Student: How does the starting nanobody sit on its target, a DUF2188 domain-containing protein from Hyphomicrobiales?

Target sequence: MSNDNPNYPYTLEIAPCVKPSGHYGWAIRRHGKLLERSDRPYHSENSARERGEAALERQIRASRDR

Starting binder: QVQLQESGGGLVQAGGSLRLSCTASGRTSLILVMGWFRQAPGKDREFVAAINTITGYADNAGSVKGRFTISRDNAKNTVYLQMNSLKPEDTAVYYCAAGRTLKRGTESDYDYWGQGTQVTVSS

In silico complex, binder last:
């Protein structure tokens, strides 16, 4: 499901890795600029999403605490 | 800090549809997840569906997968639960919930709760 609100600054993308195939990575962008991405492949979309969401929460919390 | 108001409940025949709405007000920037739970008489409150308010990623309980769809109108701070192919087993009080983290599968993951809206599905 995509986010339809243009005012939300963050996106989280889950995408297949080229190597190893069958694995997945995550990337967080803010206003379209890469902010953080996974440092290792994950063996499923669900595990990549879980780890990416943890990172997203950390990024949002850090932004609020400035 | 955050108030949630549900609407859209009612009586419907089996096979029918309803759309529930939940509008958040107050410090809505605190909310990362919104979702729905339900409680049938004599049973524990159970997870139905939730949406990541940042990315729009939705999760559904297995029992409602394919029949219920959660969505959000970010401009209105409102989430919707479209309930199709309703069964008598779906009869419950439906509660809107909102959380300050992205965890969403259990009641303890949520910080704010609405008063509930009754859905009754007749055979």
């Amino acid at each position: 499901m995509s986010n339809d609100n243009p005012n939300y600054p963050y996106t989280l993308e889950i995408a297949p890795c080229v190597k190893p195939s069958g694995h997945y990575g995550w990337a967080i962008r803010r206003h379209g600029k890469l902010l953080e991405r996974s440092d290792r492949p994950y063996h499923s979309e669900n595990s990549a999403r879980e780890r990416g969401e943890a990172a997203l929460e950390r990024q949002i919390r850090a932004s609020r605490d400035r | 800090q955050v108030q949630l108001q549900e609407s859209g409940g009612g009586l419907v025949q089996a096979g029918g549809s309803l759309r529930l709405s939940c509008t958040a007000s107050g410090r809505t920037s605190l909310i990362l997840v919104m979702g729905w739970f339900r409680q049938a008489p004599g049973k524990d409150r159970e997870f139905v569906a939730a949406i990541n308010t940042i990315t729009g990623y939705a999760d559904n309980a297995g029992s409602v997968k394919g029949r219920f769809t959660i969505s959000r109108d970010n401009a209105k701070n409102t989430v919707y639960l479209q309930m199709n192919s309703l069964k008598p087993e779906d009869t419950a009080v439906y509660y809107c919930a909102a959380g300050r983290t992205l965890k969403r599968g259990t009641e303890s993951d949520y910080d704010y709760w609405g008063q509930g809206t009754q859905v009754t599905v007749s055979s």

Tutor: With each chain numbered sequentially, binder I54 in CDR2 rests against target Y8, Y10 and I60, Y57 lies on target R49, and framework N74 hydrogen-bonds to target Y8. CDR1 and CDR3 meet the target's helical residues E53, L56, E57 and R64. Every structure here is predicted, and every binding outcome is computed from those structures rather than measured.

Student: With that as the baseline, what about I to H at position 54 plus R to T at position 104? I54 touches target Y8, Y10 and I60, and R104 forms a salt bridge with target E53.

Tutor: Predicted binding is weaker, and no reliable pose emerges. A more polar ring in a hydrophobic patch could hurt, as could the lost charge, but their effects cannot be separated.

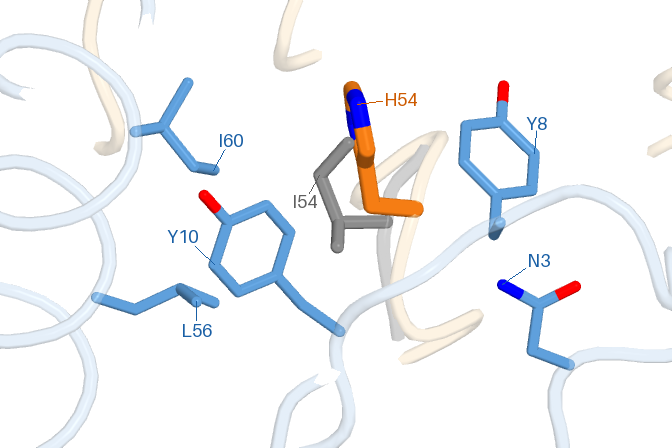
I to H at position 54, overlaid on the baseline pose, with the old side chain gray, the new one orange and target residues including Y8, Y10 and I60 blue. Only one of the repeated predictions is pictured each time, with dashes for its possible hydrogen bonds; a bond that most other predictions lack is treated as absent in the text.

Student: How about T to W at position 53 with I to F at position 54? T53 has no steady contact, while I54 meets target Y8, Y10 and I60.

Tutor: This design outperforms in silico and becomes the baseline. The pose shifts, and F54 lies against target Y10 and I60, with a backbone-to-backbone hydrogen bond to Y10. Binder T55 gains target Y10 and T11, and binder R72 gains target Y8, while T101 eases off target E57. The phenyl ring may help align CDR2 with the target's strand, though either replacement could contribute.

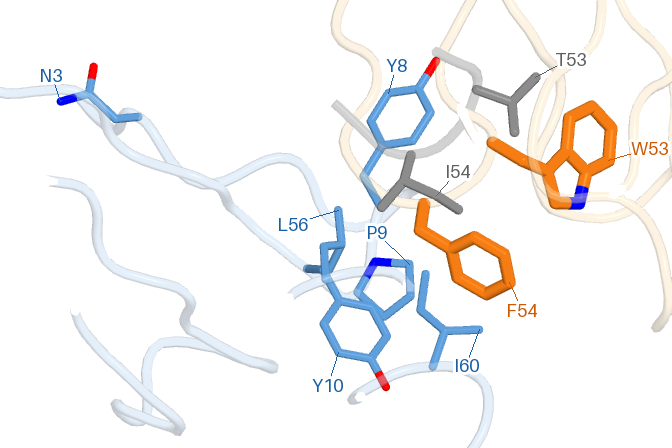
T to W at position 53 and I to F at position 54, with target Y8, Y10 and I60.

Student: Binder L32 leans on target E57. What does L to T at position 32 do?

Tutor: It underperforms in silico. T32 and the backbone of binder I31 both hydrogen-bond to target R64, but binder L102 loses its backbone bond to target E57. The new bonds apparently do not repay the lost hold on E57.

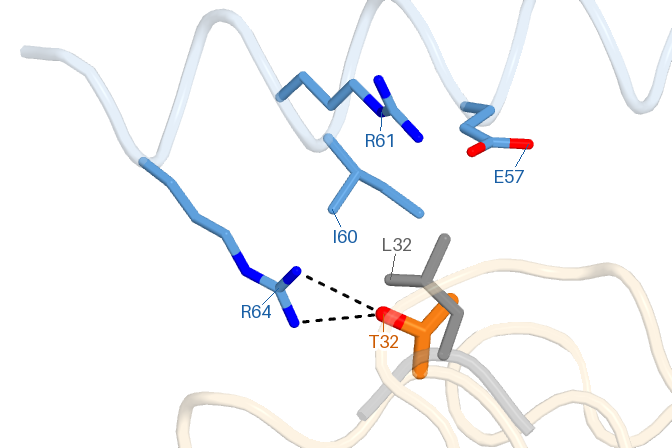
L to T at position 32, with target E57, I60, R61 and R64.

Student: And I to V at position 51, where the isoleucine only grazes target Y8?

Tutor: Predicted binding is about the same, so the baseline stays. V51 has no steady contact, and binder N74 gains a hydrogen bond to target N7. The missing methyl group seems to matter little.

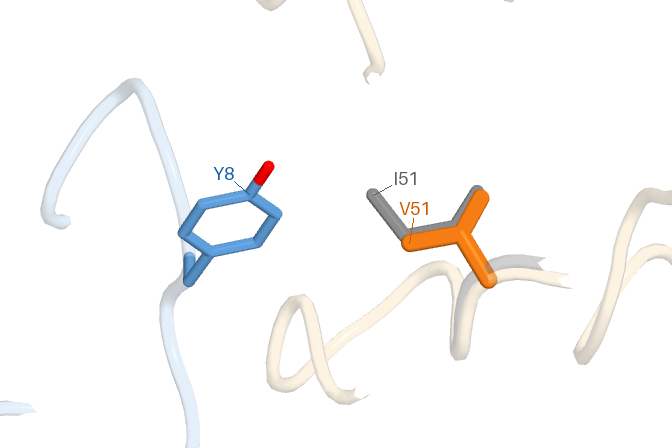
I to V at position 51, with target Y8.

Student: What about F to I at position 54 with K to S at position 103? F54 holds target Y10 and I60, while K103 has no regular partner.

Tutor: Predicted binding is far weaker. In a shifted pose, I54 touches target Y8, L56 and I60 without the bond to Y10, and binder T55 and R72 lose their contacts. S103 stays unengaged. That suggests position 54 is responsible, although this pair does not isolate it.

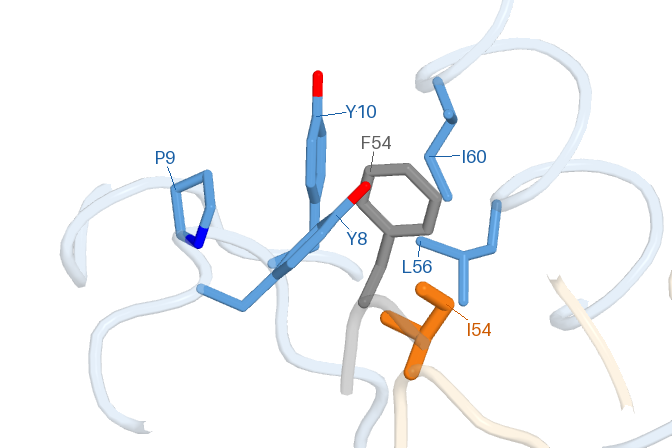
F to I at position 54, with target Y8, Y10, L56 and I60.

Student: Suppose F to I at position 54 comes with L to A at position 102. F54 meets target Y10 and I60, and L102 nestles against target E53, L56 and E57, its backbone bonding to E57.

Tutor: The design underperforms by a wide margin in silico, with no trustworthy pose. Both side chains shrink, plausibly loosening two hydrophobic anchors at once.

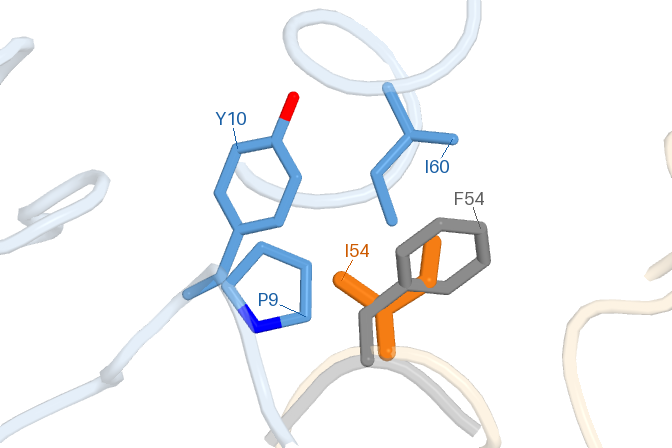
F to I at position 54, overlaid on the baseline pose, with target P9, Y10 and I60.

Student: Binder R104 pairs with target E53. What follows from R to Y at position 104?

Tutor: Weaker predicted binding. Y104 finds no lasting contact, probably because a neutral ring cannot reproduce arginine's attraction to the glutamate.

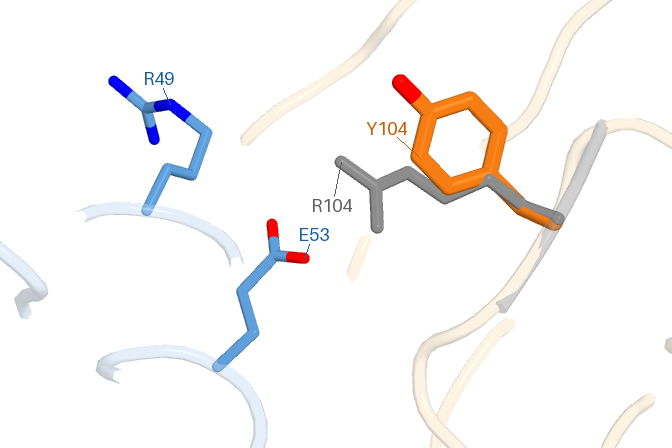
R to Y at position 104, with target R49 and E53.

Student: How does N to K at position 52 fare? The asparagine lightly brushes target Y8 and L56.

Tutor: It heavily underperforms in silico, and the binder's placement is uncertain. A long, charged lysine may fit poorly beside target L56, even with acidic E53 nearby.

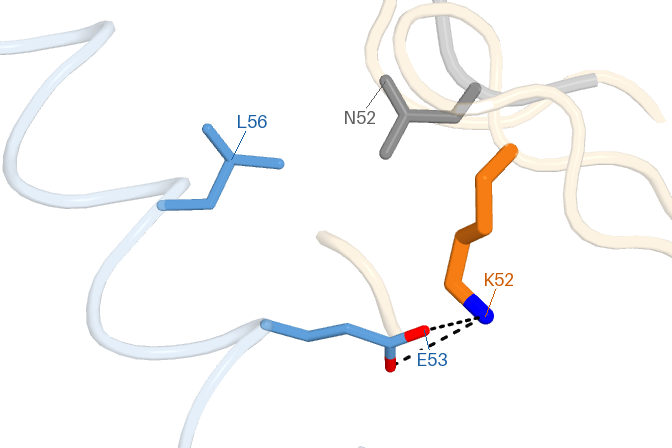
N to K at position 52, with target E53 and L56.

Student: Binder V33 makes no steady target contact. What about V to A at position 33?

Tutor: Predicted binding is stronger, and A33 joins the baseline. It makes no steady contact either, but binder N52 now hydrogen-bonds to target E53, and binder N74 to the backbone of target P6. The effect looks indirect, with the smaller side chain perhaps letting neighbouring loops settle.

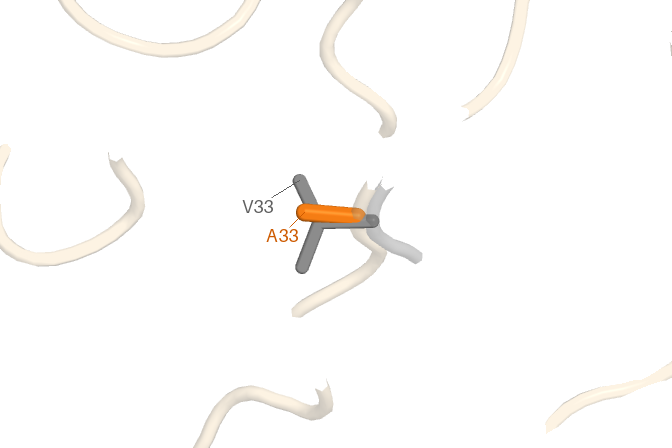
V to A at position 33, with no target residue close enough to draw.

Student: And T to L at position 55, where the threonine rests on target Y10 and T11?

Tutor: Predicted binding is much weaker, with no dependable pose. Threonine is compact and favors extended backbones, so it may suit this spot beside the target's strand better than bulkier leucine.

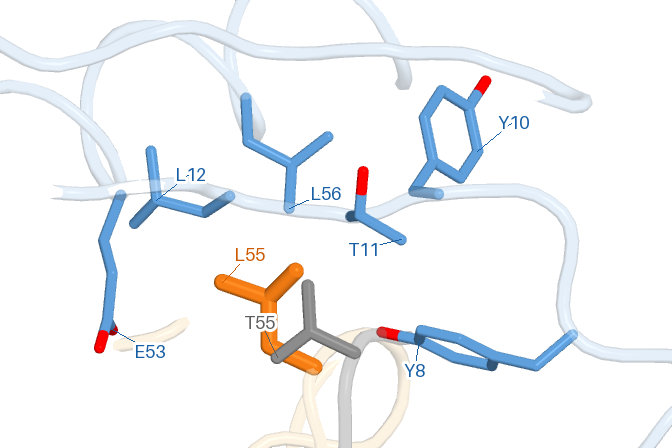
T to L at position 55, with target Y10, T11 and L12.

Student: Take Y to F at position 57 with T to D at position 101. Y57 lies on target R49 and hydrogen-bonds to it, while T101 skims target E57 and R61.

Tutor: This pair underperforms sharply in silico and leaves the pose unresolved. Phenylalanine lacks tyrosine's hydroxyl, and aspartate brings negative charge near target E57. Either could be costly.

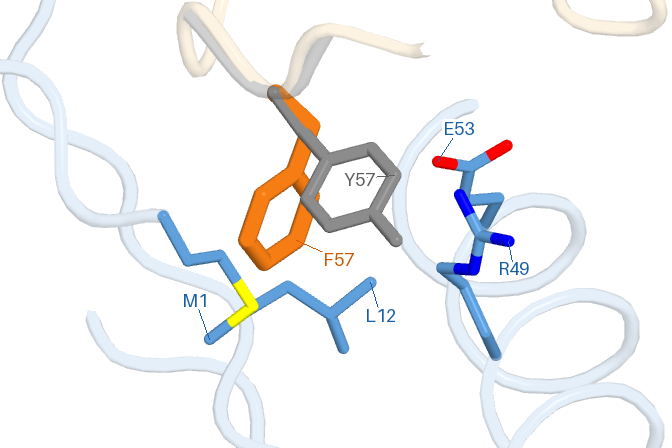
Y to F at position 57, with target L12, R49 and E53.

Student: What does L to F at position 102 do, given leucine's seat against target E53, L56 and E57?

Tutor: It makes predicted binding far weaker, and no convincing pose appears. Hydrophobicity alone seems insufficient here, since a broad, rigid ring may not fit the helix as leucine does.

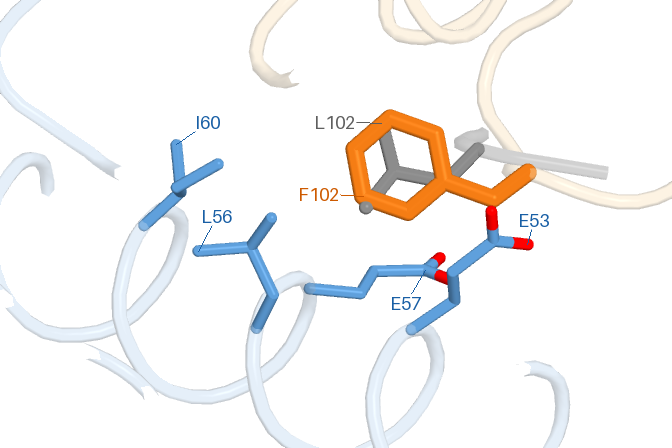
L to F at position 102, with target E53, L56, E57 and I60.

Student: And F to I at position 54 together with L to F at position 102? F54 contacts target Y10 and I60, and L102 that same helical patch.

Tutor: Again predicted binding is far weaker, without a clear pose. Removing one ring evidently does not compensate for adding the other.

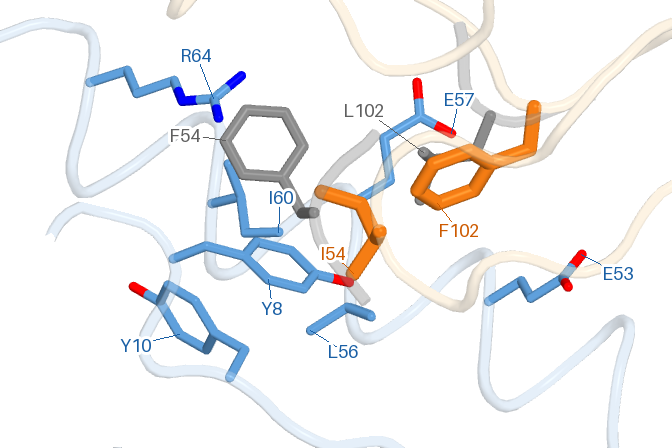
F to I at position 54 and L to F at position 102, with target Y10, L56, E57 and I60.

Student: What about I to V at position 51 plus W to M at position 53? Both original residues graze target Y8, and W53 also brushes target N7.

Tutor: The design underperforms in silico. V51 has no steady contact, M53 and binder F54 settle on target Y8, and binder T101 hydrogen-bonds to target E57. However, F54 loses its backbone bond to target Y10, and binder T55 leaves the strand. Since V51 alone changes little on an earlier baseline, W53 probably helps position CDR2.

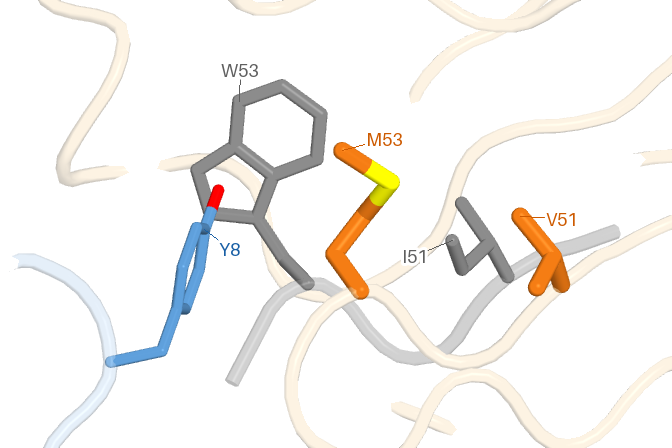
I to V at position 51 and W to M at position 53, with target Y8.

Student: Binder S29 hydrogen-bonds through its backbone to target R64. How does S to N at position 29 turn out?

Tutor: Predicted binding is much weaker. N29 keeps that bond, yet binder F54 trades target Y10 for Y8, and binder T55 also loses Y10. The local contacts do not explain this distant disruption.

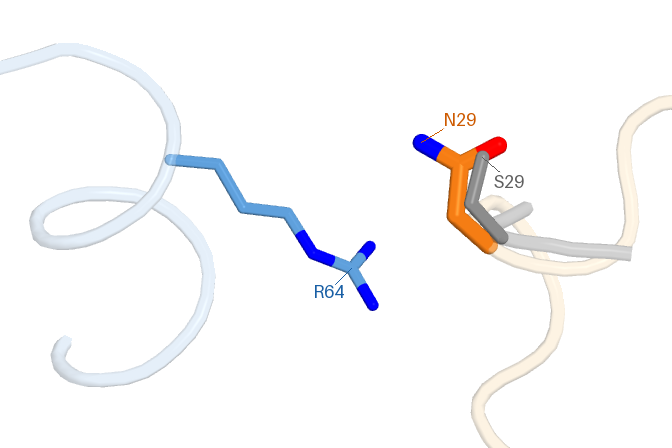
S to N at position 29, with target R64.

Student: What of A to T at position 58 with G to L at position 105? Neither original residue steadily touches the target.

Tutor: Together they outperform in silico, and both enter the baseline. Neither new residue makes a steady contact, and binder N74 loses its bond to target P6. The contacts do not account for the gain, and neither replacement can be credited alone.

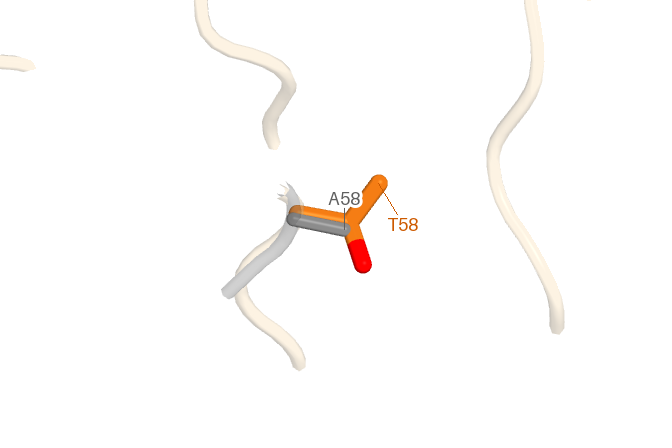
A to T at position 58, with no target residue near enough to show.

Student: How about F to L at position 54 alone? The phenylalanine sits against target Y10 and I60 and shares a backbone bond with Y10.

Tutor: It underperforms greatly in silico. The pose shifts, L54 meets target Y8, L56 and I60, and the Y10 bond disappears along with the contacts of binder T55 and R72. This resembles the isoleucine pose, suggesting that the phenyl ring holds CDR2 against the strand better than these aliphatic side chains do.

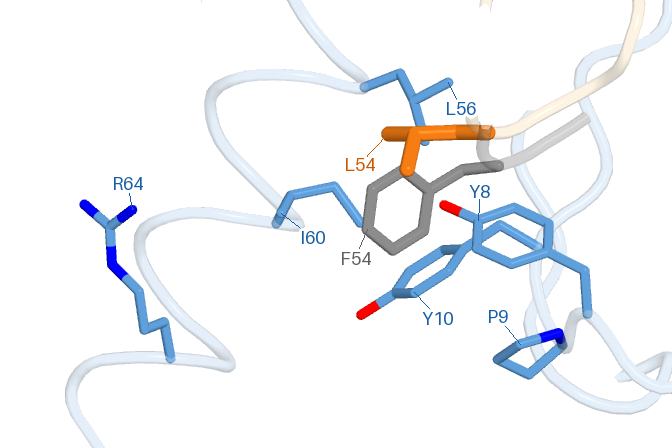
F to L at position 54, with target Y8, Y10, L56 and I60.

Student: Consider W to F at position 53 with L to N at position 102. W53 skims target N7 and Y8, while L102 rests on target E53, L56 and E57.

Tutor: Predicted binding is far weaker, and the pose is unreliable. Polar asparagine likely suits target L56 poorly, but the smaller ring at position 53 may also contribute.

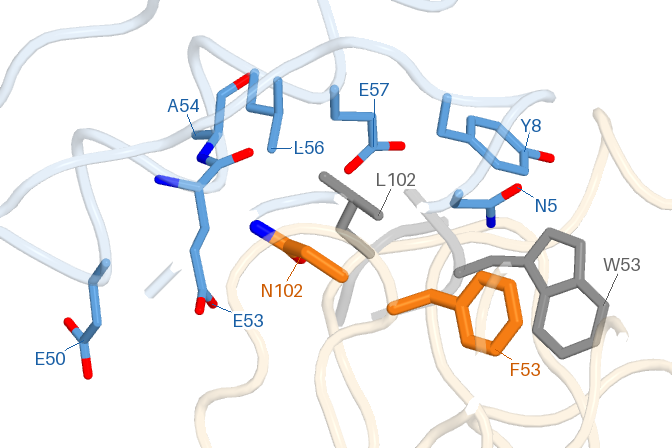
W to F at position 53 and L to N at position 102, with target Y8, E53, L56 and E57.

Student: And T to G at position 101, where the threonine just reaches target E57 and R61?

Tutor: Predicted binding is essentially unchanged, so T101 stays. Glycine brushes the same residues, implying that the side chain adds little.

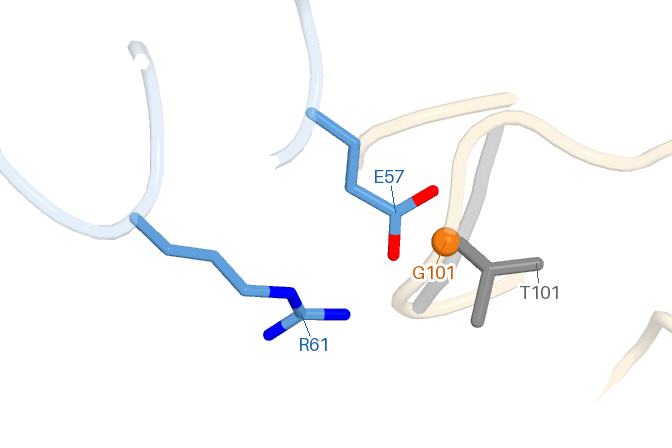
T to G at position 101, with target E57 and R61.

Student: Which design comes out best overall?

Tutor: The one carrying A33, W53, F54, T58 and L105. Its predicted binding is far stronger than the starting design's, though confidence in the modelled interface is moderate.

Its sequence is: QVQLQESGGGLVQAGGSLRLSCTASGRTSLILAMGWFRQAPGKDREFVAAINWFTGYTDNAGSVKGRFTISRDNAKNTVYLQMNSLKPEDTAVYYCAAGRTLKRLTESDYDYWGQGTQVTVSS

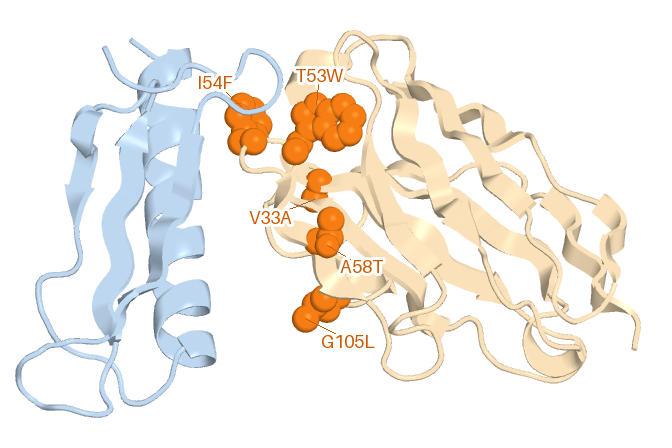
The whole final complex, with the target pale blue, the binder pale orange and side chains that differ from the start as orange spheres.

Student: So what does this target want from a binder?

Tutor: The predictions favor gripping its strand and helix together. For the strand, they favor binder F54 against target Y10 and I60, with a backbone bond to Y10, compact T55 on target Y10 and T11, and probably bulky W53 as support. For the helix, they favor leucine at binder position 102 against target E53, L56 and E57, and positive R104 opposite target E53. The best model also has hydrogen bonds from binder N52 to target E53 and from binder Y57 to target R49.

Away from direct contact, they favor a small alanine at binder position 33 and the T58 and L105 pair. They disfavor aliphatic residues at 54, leucine at 55, lysine at 52, phenylalanine at 102, tyrosine at 104, threonine at 32 and asparagine at 29. Designs that gain new contacts while giving up the backbone bonds to target Y10 or E57 still underperform in silico.